# Reading a mixed greasy and polar epitope with a nanobody: a mutation walkthrough

The chemical problem here is a surface with two characters. One part is helical and mostly greasy, with aromatic and aliphatic side chains that want to be covered. Beside it runs a polar stretch of strand and loop, full of hydroxyls, amides and exposed backbone, where a binder has to offer hydrogen bonds or pay for burying polar groups. Positive charges sit around the edges. A good binder has to serve both parts at once.

The target is a bacterial (candidate phyla) methylated-DNA-[protein]-cysteine S-methyltransferase DNA binding domain-containing protein; the sequence may be one domain of it. The binder is a nanobody, numbered sequentially along the chain shown, so positions may not match standard antibody schemes.

Target sequence: MNFYAQVYKITKKIPPGKVSTYGQIASLISSPRAAIMVGWALHLTKPQDKVPWQRVINSKGMISTTCLDHPKEQQAFLLRQEKVKVNEIDGNYFIDLTKYLWWPRA

Starting nanobody: QVQLVESGGGLVQAGGSLRLSCVVSGSVSDDFAIGWYRQAPGKQRELVAAIGDDRFILYVDSVKGRFTISKDNAKKTVYLQMNSLKPEDTADYFCNLVDPDSVEILVWGQGTQVTVSS

Computed backbone of the complex, before any changes:
């Protein structure tokens, strides 16, 4: 299974209303230094892939990546539809990881 | 402060080659990460290729086997070698700098135009 498929498979396991981090996903696929590659792989998602890319944020609890296909505002909107509280501070979006971080079976 | 300057764009016939450069000015760590994107007229900006350190390289399917991304840390430069160019590769090409820890886009370049004639 290639790197993209591993990222997408793990991301699909995140329950609605929970979030993961790029580093957590990288660790789960045994590539703990590949957080940035997880971010890029999620940047490639298309609607038909049914990957909940919106559920992945950085380790500060921040929506940190954006592109024209995956804007920060859309990520915040999608998470709010899942009943995740998204706070806006100085134009940045934050989620309380103590409340919303996904705890997969270790 | 960090700035990015793209160069190497131009007009080329289908089947031809171009090498784009993304030069980083300012202070960056040796593991700095660069993404190459393109935007065709009337379309959204899309990822093309990306490089972190020499083991973290990504290509989108449409360019695999034709494009090669590489990084020269001494020159703080990332190259995109584009071979077997097609008219659908016509676009403005942009690089951006990404913080490898926070996965945050820090800065975009101004872009360089690539036009592939049939």
């Amino acid at each position: 299974m290639n790197f993209y498929a591993q990222v997408y498979k793990i991301t699909k396991k995140i329950p609605p209303g929970k979030v993961s981090t790029y580093g957590q996903i990288a660790s789960l696929i045994s590539s703990p230094r590949a957080a940035i590659m997880v971010g890029w792989a999620l940047h490639l998602t298309k609607p038909q892939d049914k990957v909940p890319w919106q559920r992945v944020i950085n380790s500060k609890g921040m929506i940190s990546t954006t592109c024209l296909d995956h804007p920060k505002e859309q990520q915040a909107f999608l998470l709010r539809q899942e009943k995740v509280k998204v706070n806006e501070i100085d134009g940045n979006y934050f989620i309380d990881l103590t409340k919303y971080l996904w705890w997969p079976r270790a | 402060q960090v700035q990015l300057v793209e160069s190497g764009g131009g007009l080329v016939q289908a089947g031809g080659s171009l090498r784009l450069s993304c030069v980083v000015s300012g202070s960056v760590s040796d593991d700095f990460a660069i993404g190459w994107y393109r935007q065709a007229p009337g379309k959204q900006r899309e990822l093309v290729a990306a490089i972190g350190d020499d083991r973290f390289i990504l290509y989108v399917d449409s360019v695999k086997g034709r494009f090669t991304i590489s990084k020269d840390n001494a020159k703080k430069t990332v190259y995109l070698q584009m071979n077997s160019l097609k008219p659908e590769d016509t676009a403005d090409y942009f690089c951006n700098l990404v913080d490898p820890d926070s996965v945050e886009i820090l800065v975009w370049g101004q872009g360089t135009q690539v036009t592939v004639s049939s």

On the target, the helices supply Y4, Y22, A35, I36, M37, G39, W40, H43 and L44. N58 lies in a strand, and R33, S59, K60, M62, S64, T66 and L68 lie in loops.

Nothing here was measured: the structures are modelled, and each effect comes from comparing how a structure prediction model scores the interfaces. Each trial changes the best design so far, so try guessing each result before reading it.

## 1. V103S

V103 is in the binder's CDR3. Its side chain nestles against the target's Y22, A35, I36 and T65, while its backbone hydrogen-bonds to S64. The mutation swaps a greasy side chain for a small hydroxyl.

Computed binding goes down sharply, and the starting design stays the best so far. The model no longer gives a placement of S103 that can be trusted, so there are no new contacts to read. The likely reason is that serine is too small and polar to replace valine against this greasy patch.

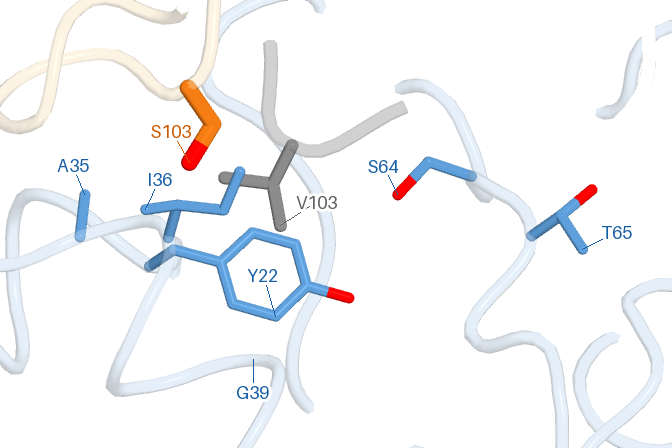
Close-up of V103S, with the binder's old side chain in gray, the new one in orange and the target's Y22, A35, I36, G39, S64 and T65 in blue. In every panel, a dashed line is a polar contact in that particular model; the text follows the consensus of the predictions, so the two can differ.

## 2. G35A and F56P

Two mutations arrive together. G35, in the binder's CDR1, has no steady contact with the target. F56, in CDR2, lies against the target's A34 and M37.

The pair is predicted to destabilize the complex, so neither mutation is kept. Neither new residue has a reliably modelled position. Proline removes the aromatic ring and stiffens the backbone, which may contribute, but the trial can't separate that from the effect of G35A.

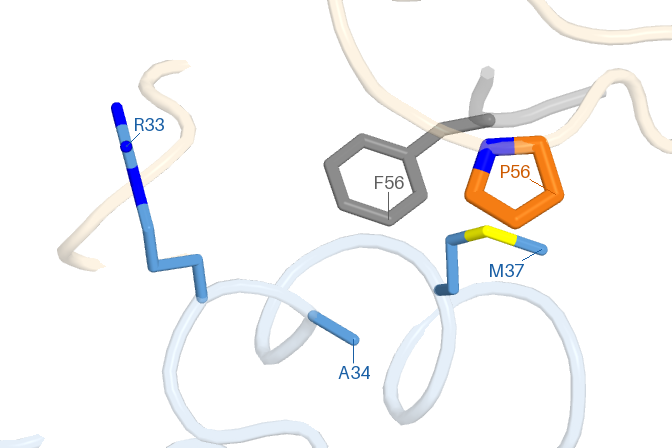
Close-up of F56P, with the target's R33, A34 and M37.

## 3. G52V

G52 is a CDR2 glycine that only grazes the target's W40. Valine gives this position a small greasy side chain.

Computed binding stays level, and the best design so far is unchanged. V52 does rest against W40 more firmly than the glycine did. Perhaps the added surface is simply too small to matter.

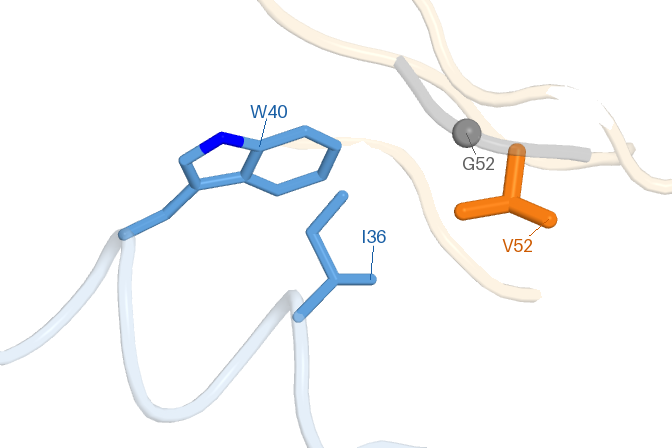
Close-up of G52V, with the target's I36 and W40.

## 4. I57L

I57, also in CDR2, makes only faint contact with the target's M37. Leucine has the same atoms in a different branching pattern.

This one is predicted to be neutral, and I57 stays. L57 touches Y4 and M37 of the target, just as lightly. With similar size and greasiness on either side of the swap, little change is what one would expect.

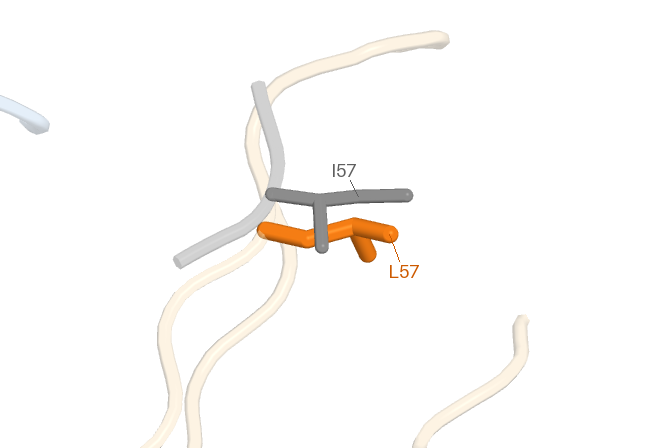
Close-up of I57L, with no target residue close enough to be drawn.

## 5. V103L

Back to V103, which sits against the target's Y22, A35, I36 and T65 and hydrogen-bonds to S64 through its backbone. This time the replacement is another aliphatic residue, one carbon larger.

The predicted stability of the complex hardly moves, and valine remains. L103 still covers Y22, A35 and I36, although the T65 contact and the backbone hydrogen bond to S64 are no longer seen. Keeping a greasy side chain here probably preserves most of what matters.

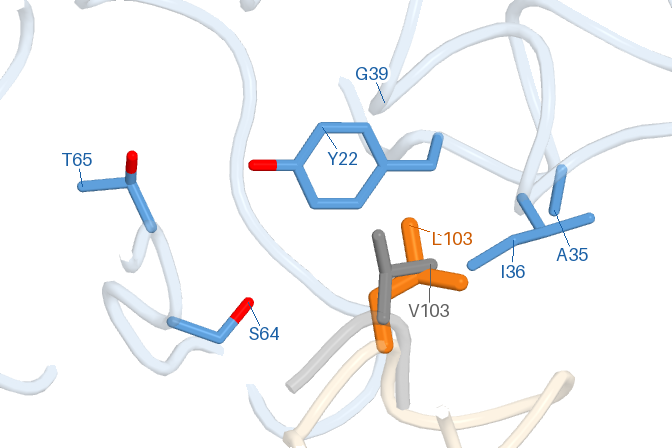
Close-up of V103L, with the target's Y22, A35, I36, G39, S64 and T65.

## 6. F56R

F56 in CDR2 still rests on the target's A34 and M37. The mutation trades its ring for a long, positively charged side chain, in a neighborhood that already includes the target's R33.

Computed binding goes up, and F56R is carried forward. R56 lies along F3 and M37 of the target and hydrogen-bonds to S31. Elsewhere, the binder's Y37 gains a hydrogen bond to W40, and its L47 gains contact with W40 and H43. Arginine plausibly suits the spot because its carbon chain can cover greasy surface while its charged end finds a polar partner.

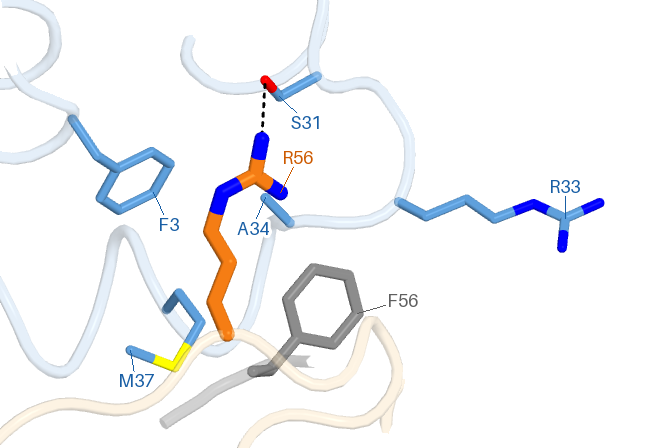
Close-up of F56R, with the target's F3, S31, R33, A34 and M37.

## 7. L58F and S102Q

Two mutations again. L58, in CDR2, is buried against the target's Y4, M37, W40 and L44. S102, in CDR3, hydrogen-bonds to N58 through its backbone and leans on K60.

Together they are predicted to stabilize the complex, and both are carried forward. F58 covers Y4, W40 and L44. Q102 keeps the backbone bond to N58 and adds one to S64, while its side chain hydrogen-bonds to N58 and to both the side chain and backbone of S59. The binder's P100 now pairs with I36 through the backbone, and E104 meets S64. On the other side of the ledger, A33 loses I36 and W40, and Y37 loses its bond to W40. An aromatic ring on greasy surface and an amide on polar surface both make sense, but this trial can't divide the credit.

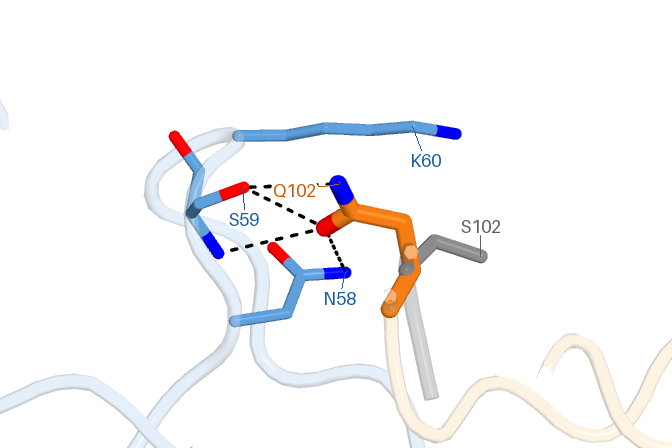
Close-up of S102Q, with the target's N58, S59 and K60.

## 8. V98R

V98, in CDR3, sits against the target's I36. Arginine puts a long, charged side chain in its place.

Computed binding drops steeply, and V98 stays. The model has no dependable position for R98. A likely reason is that a positive charge is costly to bury next to an aliphatic residue.

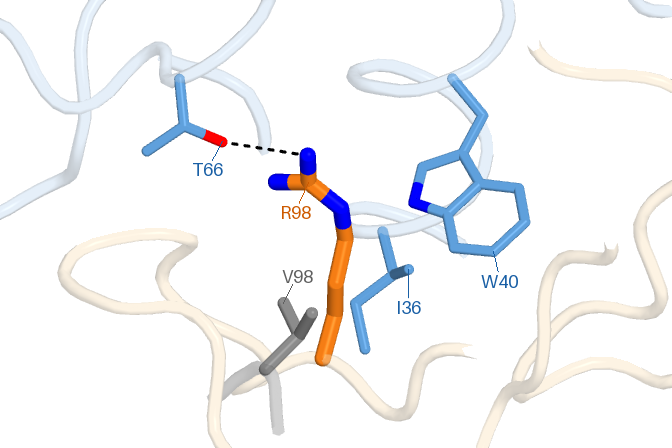
Close-up of V98R, with the target's I36, W40 and T66.

## 9. I57W

Position 57 returns, with I57 now just brushing the target's W40. Tryptophan is much larger and aromatic.

The complex is predicted to become more stable, and I57W joins the best design so far. Yet W57 itself makes no more than the same light contact with W40. The differences lie elsewhere: the binder's Y37 hydrogen-bonds to T66, I105 settles on T66, and Q102 reaches the backbone of K60. Meanwhile Q102 loses its side-chain bond to N58, and V103 loses I36. The direct contacts don't explain the gain; an indirect effect on the binder's loops is possible.

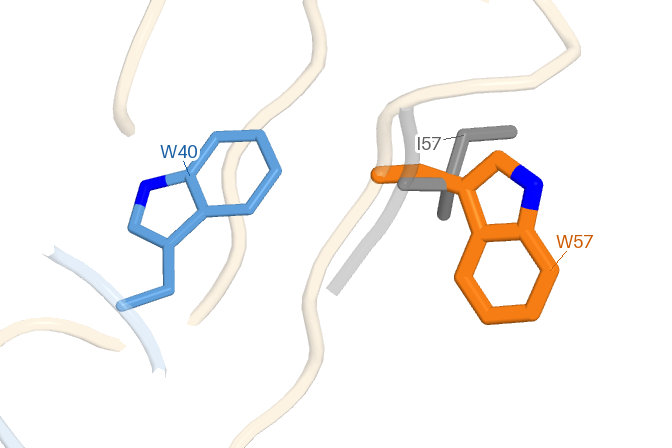
Close-up of I57W, with the target's W40.

## 10. F58G

F58 is now surrounded by the target's Y4, W40, H43 and L44. Glycine removes the side chain entirely.

Computed binding falls a long way, and F58 stays. G58 has no steady contact with the target, and the binder's V103 regaining I36 doesn't make up for it. The simplest reading is that the ring fills a greasy site that glycine leaves empty.

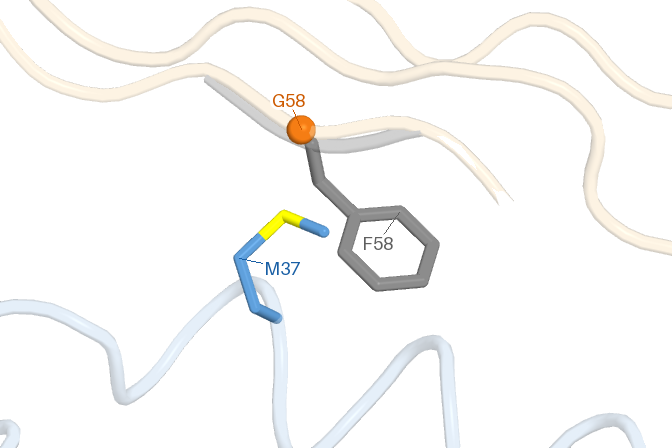
Close-up of F58G, with the old binder laid onto the new pose and the target's M37 drawn.

## 11. Q102W

Q102 is busy. Its backbone hydrogen-bonds to the target's N58 and S64. Its side chain bonds to S59 and to the backbones of S59 and K60, and also lies against N58 and K60. Tryptophan brings a large aromatic ring instead.

This is predicted to destabilize the complex severely, so glutamine stays. W102 has no position the model can vouch for. Tryptophan lacks glutamine's amide, and that is probably a poor trade beside so many polar groups.

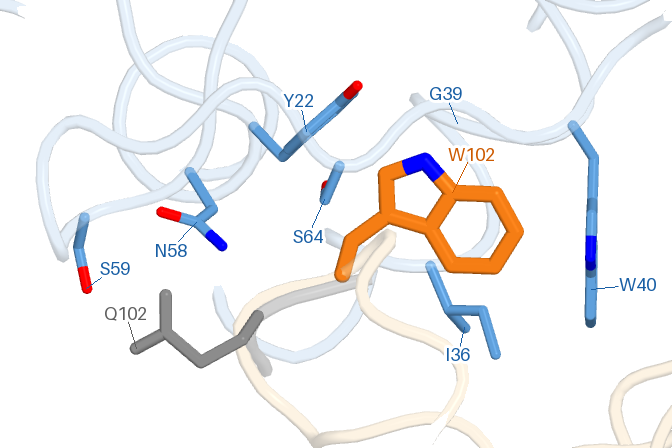
Close-up of Q102W, with the variant laid onto the earlier design's pose and the target's Y22, I36, G39, W40, N58, S59 and S64.

## 12. R56Y

R56 hydrogen-bonds through its side chain to the backbone of the target's R33, even though the two positive charges are close together. It also covers M37 and W40. Tyrosine removes the charge and restores an aromatic ring.

Computed binding goes down, and R56 is retained. Y56 reaches A34, M37 and W40, so greasy contact survives, but the hydrogen bond to R33 does not. Losing that bond may cost more than easing the charge repulsion returns.

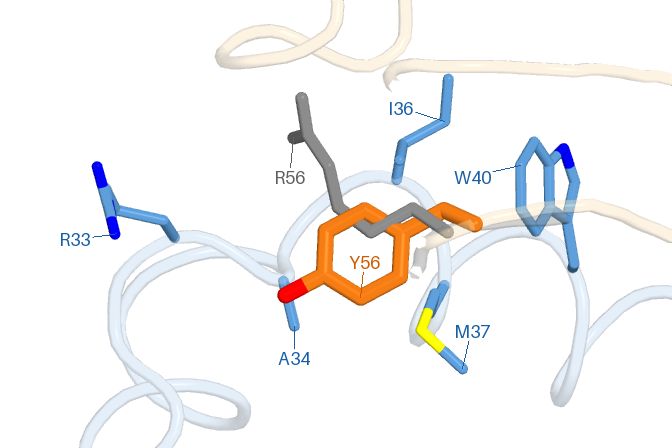
Close-up of R56Y, with the target's R33, A34, I36, M37 and W40.

## 13. Q102L

Q102 has the same contacts as in trial 11: backbone bonds to the target's N58 and S64, and side-chain bonds around S59 and K60. Leucine is similar in size but has no amide.

The mutation is predicted to weaken the complex, and Q102 stays. L102 keeps both backbone bonds and its contact with K60, but the side-chain bonds are gone. Elsewhere, the binder's V103 regains I36, while Y37 and I105 lose T66. The missing amide is the likely cause.

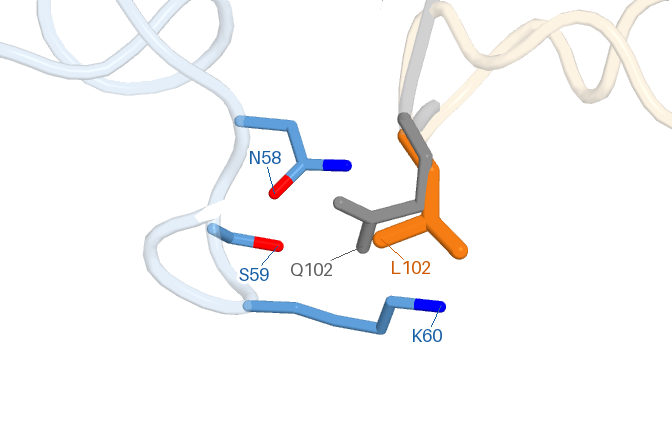
Close-up of Q102L, with the target's N58, S59 and K60.

## 14. R56S and F58Y

Both mutations are in CDR2. R56 bonds to the backbone of the target's R33 and covers M37 and W40; F58 sits among Y4, W40, H43 and L44.

Computed binding drops heavily, and both original residues stay. S56 reaches only M37, while Y58 keeps Y4, W40 and L44 but not H43. The binder's V103 gains I36, but Y37 loses T66 and Q44 loses L68. Serine is too short to stand in for arginine, which may matter, though the share due to F58Y remains unknown.

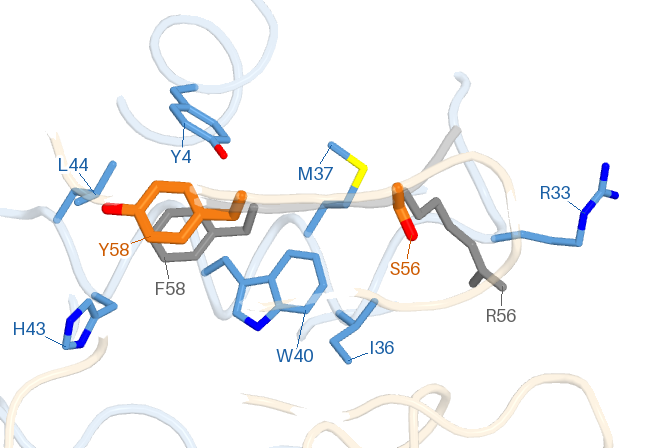
Close-up of R56S and F58Y, with the target's Y4, R33, I36, M37, W40, H43 and L44.

## 15. G52Y

G52 still does little more than graze the target's W40. Tyrosine gives the position a large aromatic side chain.

The complex is predicted to gain stability, and G52Y is carried forward. Y52 now lies against I36. A ring probably covers greasy surface that glycine, with no side chain, leaves open.

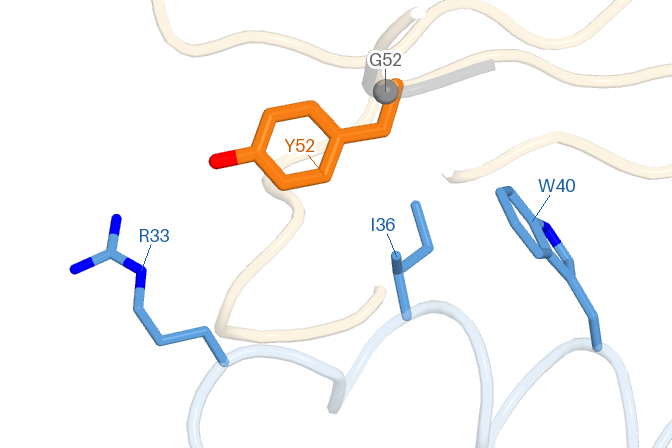
Close-up of G52Y, with the target's R33, I36 and W40.

## 16. Q102S

Q102's backbone bonds to the target's N58, and its side chain bonds to S59 and the backbones of S59 and K60. Serine is polar too, but much shorter.

Computed binding falls dramatically, and glutamine stays. S102 has only a backbone-to-backbone bond with S59. The binder's A33 and V103 gain I36, but P100 loses its pairing with I36, and Y37 loses T66. Serine is probably too short to replace the amide's reach.

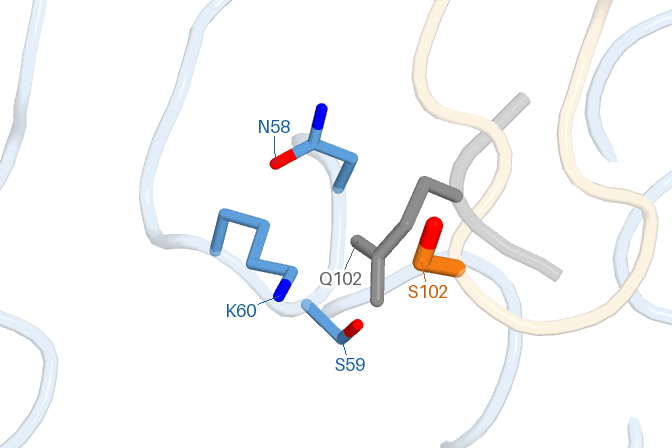
Close-up of Q102S, with the target's N58, S59 and K60.

## The overall best

The best design overall is the one from trial 15, carrying G52Y, F56R, I57W, L58F and S102Q. Its computed binding is far above that of the starting nanobody, and its interface is modelled with confidence.

Final nanobody: QVQLVESGGGLVQAGGSLRLSCVVSGSVSDDFAIGWYRQAPGKQRELVAAIYDDRRWFYVDSVKGRFTISKDNAKKTVYLQMNSLKPEDTADYFCNLVDPDQVEILVWGQGTQVTVSS

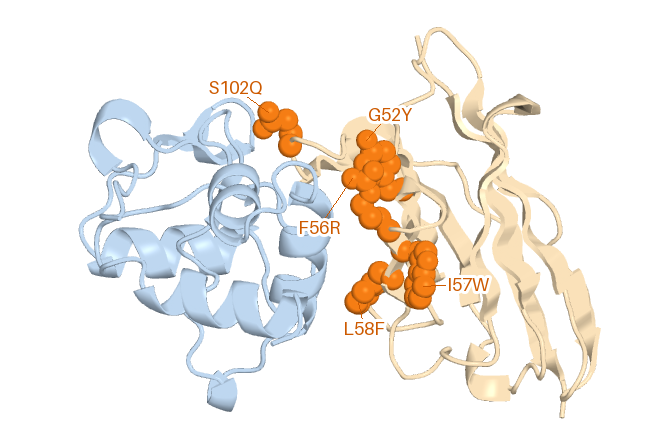
The whole final complex, with the target in pale blue, the binder in pale orange and the side chains that differ from the start as orange spheres.

## What this target wants from a binder

The predictions favor greasy side chains over the target's helices. Position 103 does best with an aliphatic residue: valine and leucine come out level, while serine fares far worse. V98, beside I36, should not become arginine. Position 58 needs a side chain that fills the site around Y4, W40, H43 and L44. Phenylalanine does this in the best design, but its advantage over leucine was never isolated from S102Q, nor was the effect of tyrosine from R56S.

At position 102, the predictions favor glutamine, whose amide serves the polar stretch at S59 and K60. Tryptophan, leucine and serine all lose ground there, so neither bulk, greasiness nor a short hydroxyl is enough.

Position 56 favors arginine, which beats phenylalanine and tyrosine in single changes despite the nearby R33. Proline and serine also did poorly there, but each came with a second mutation. At position 52, tyrosine helps where valine, tried in an earlier background, made no difference. Tryptophan at position 57 helps for reasons the contacts don't show.

What to avoid, then, is charge against I36, empty space at position 58, and any swap at position 102 that gives up the amide. E104's salt bridge with K60 also looks worth keeping, though no trial tested it.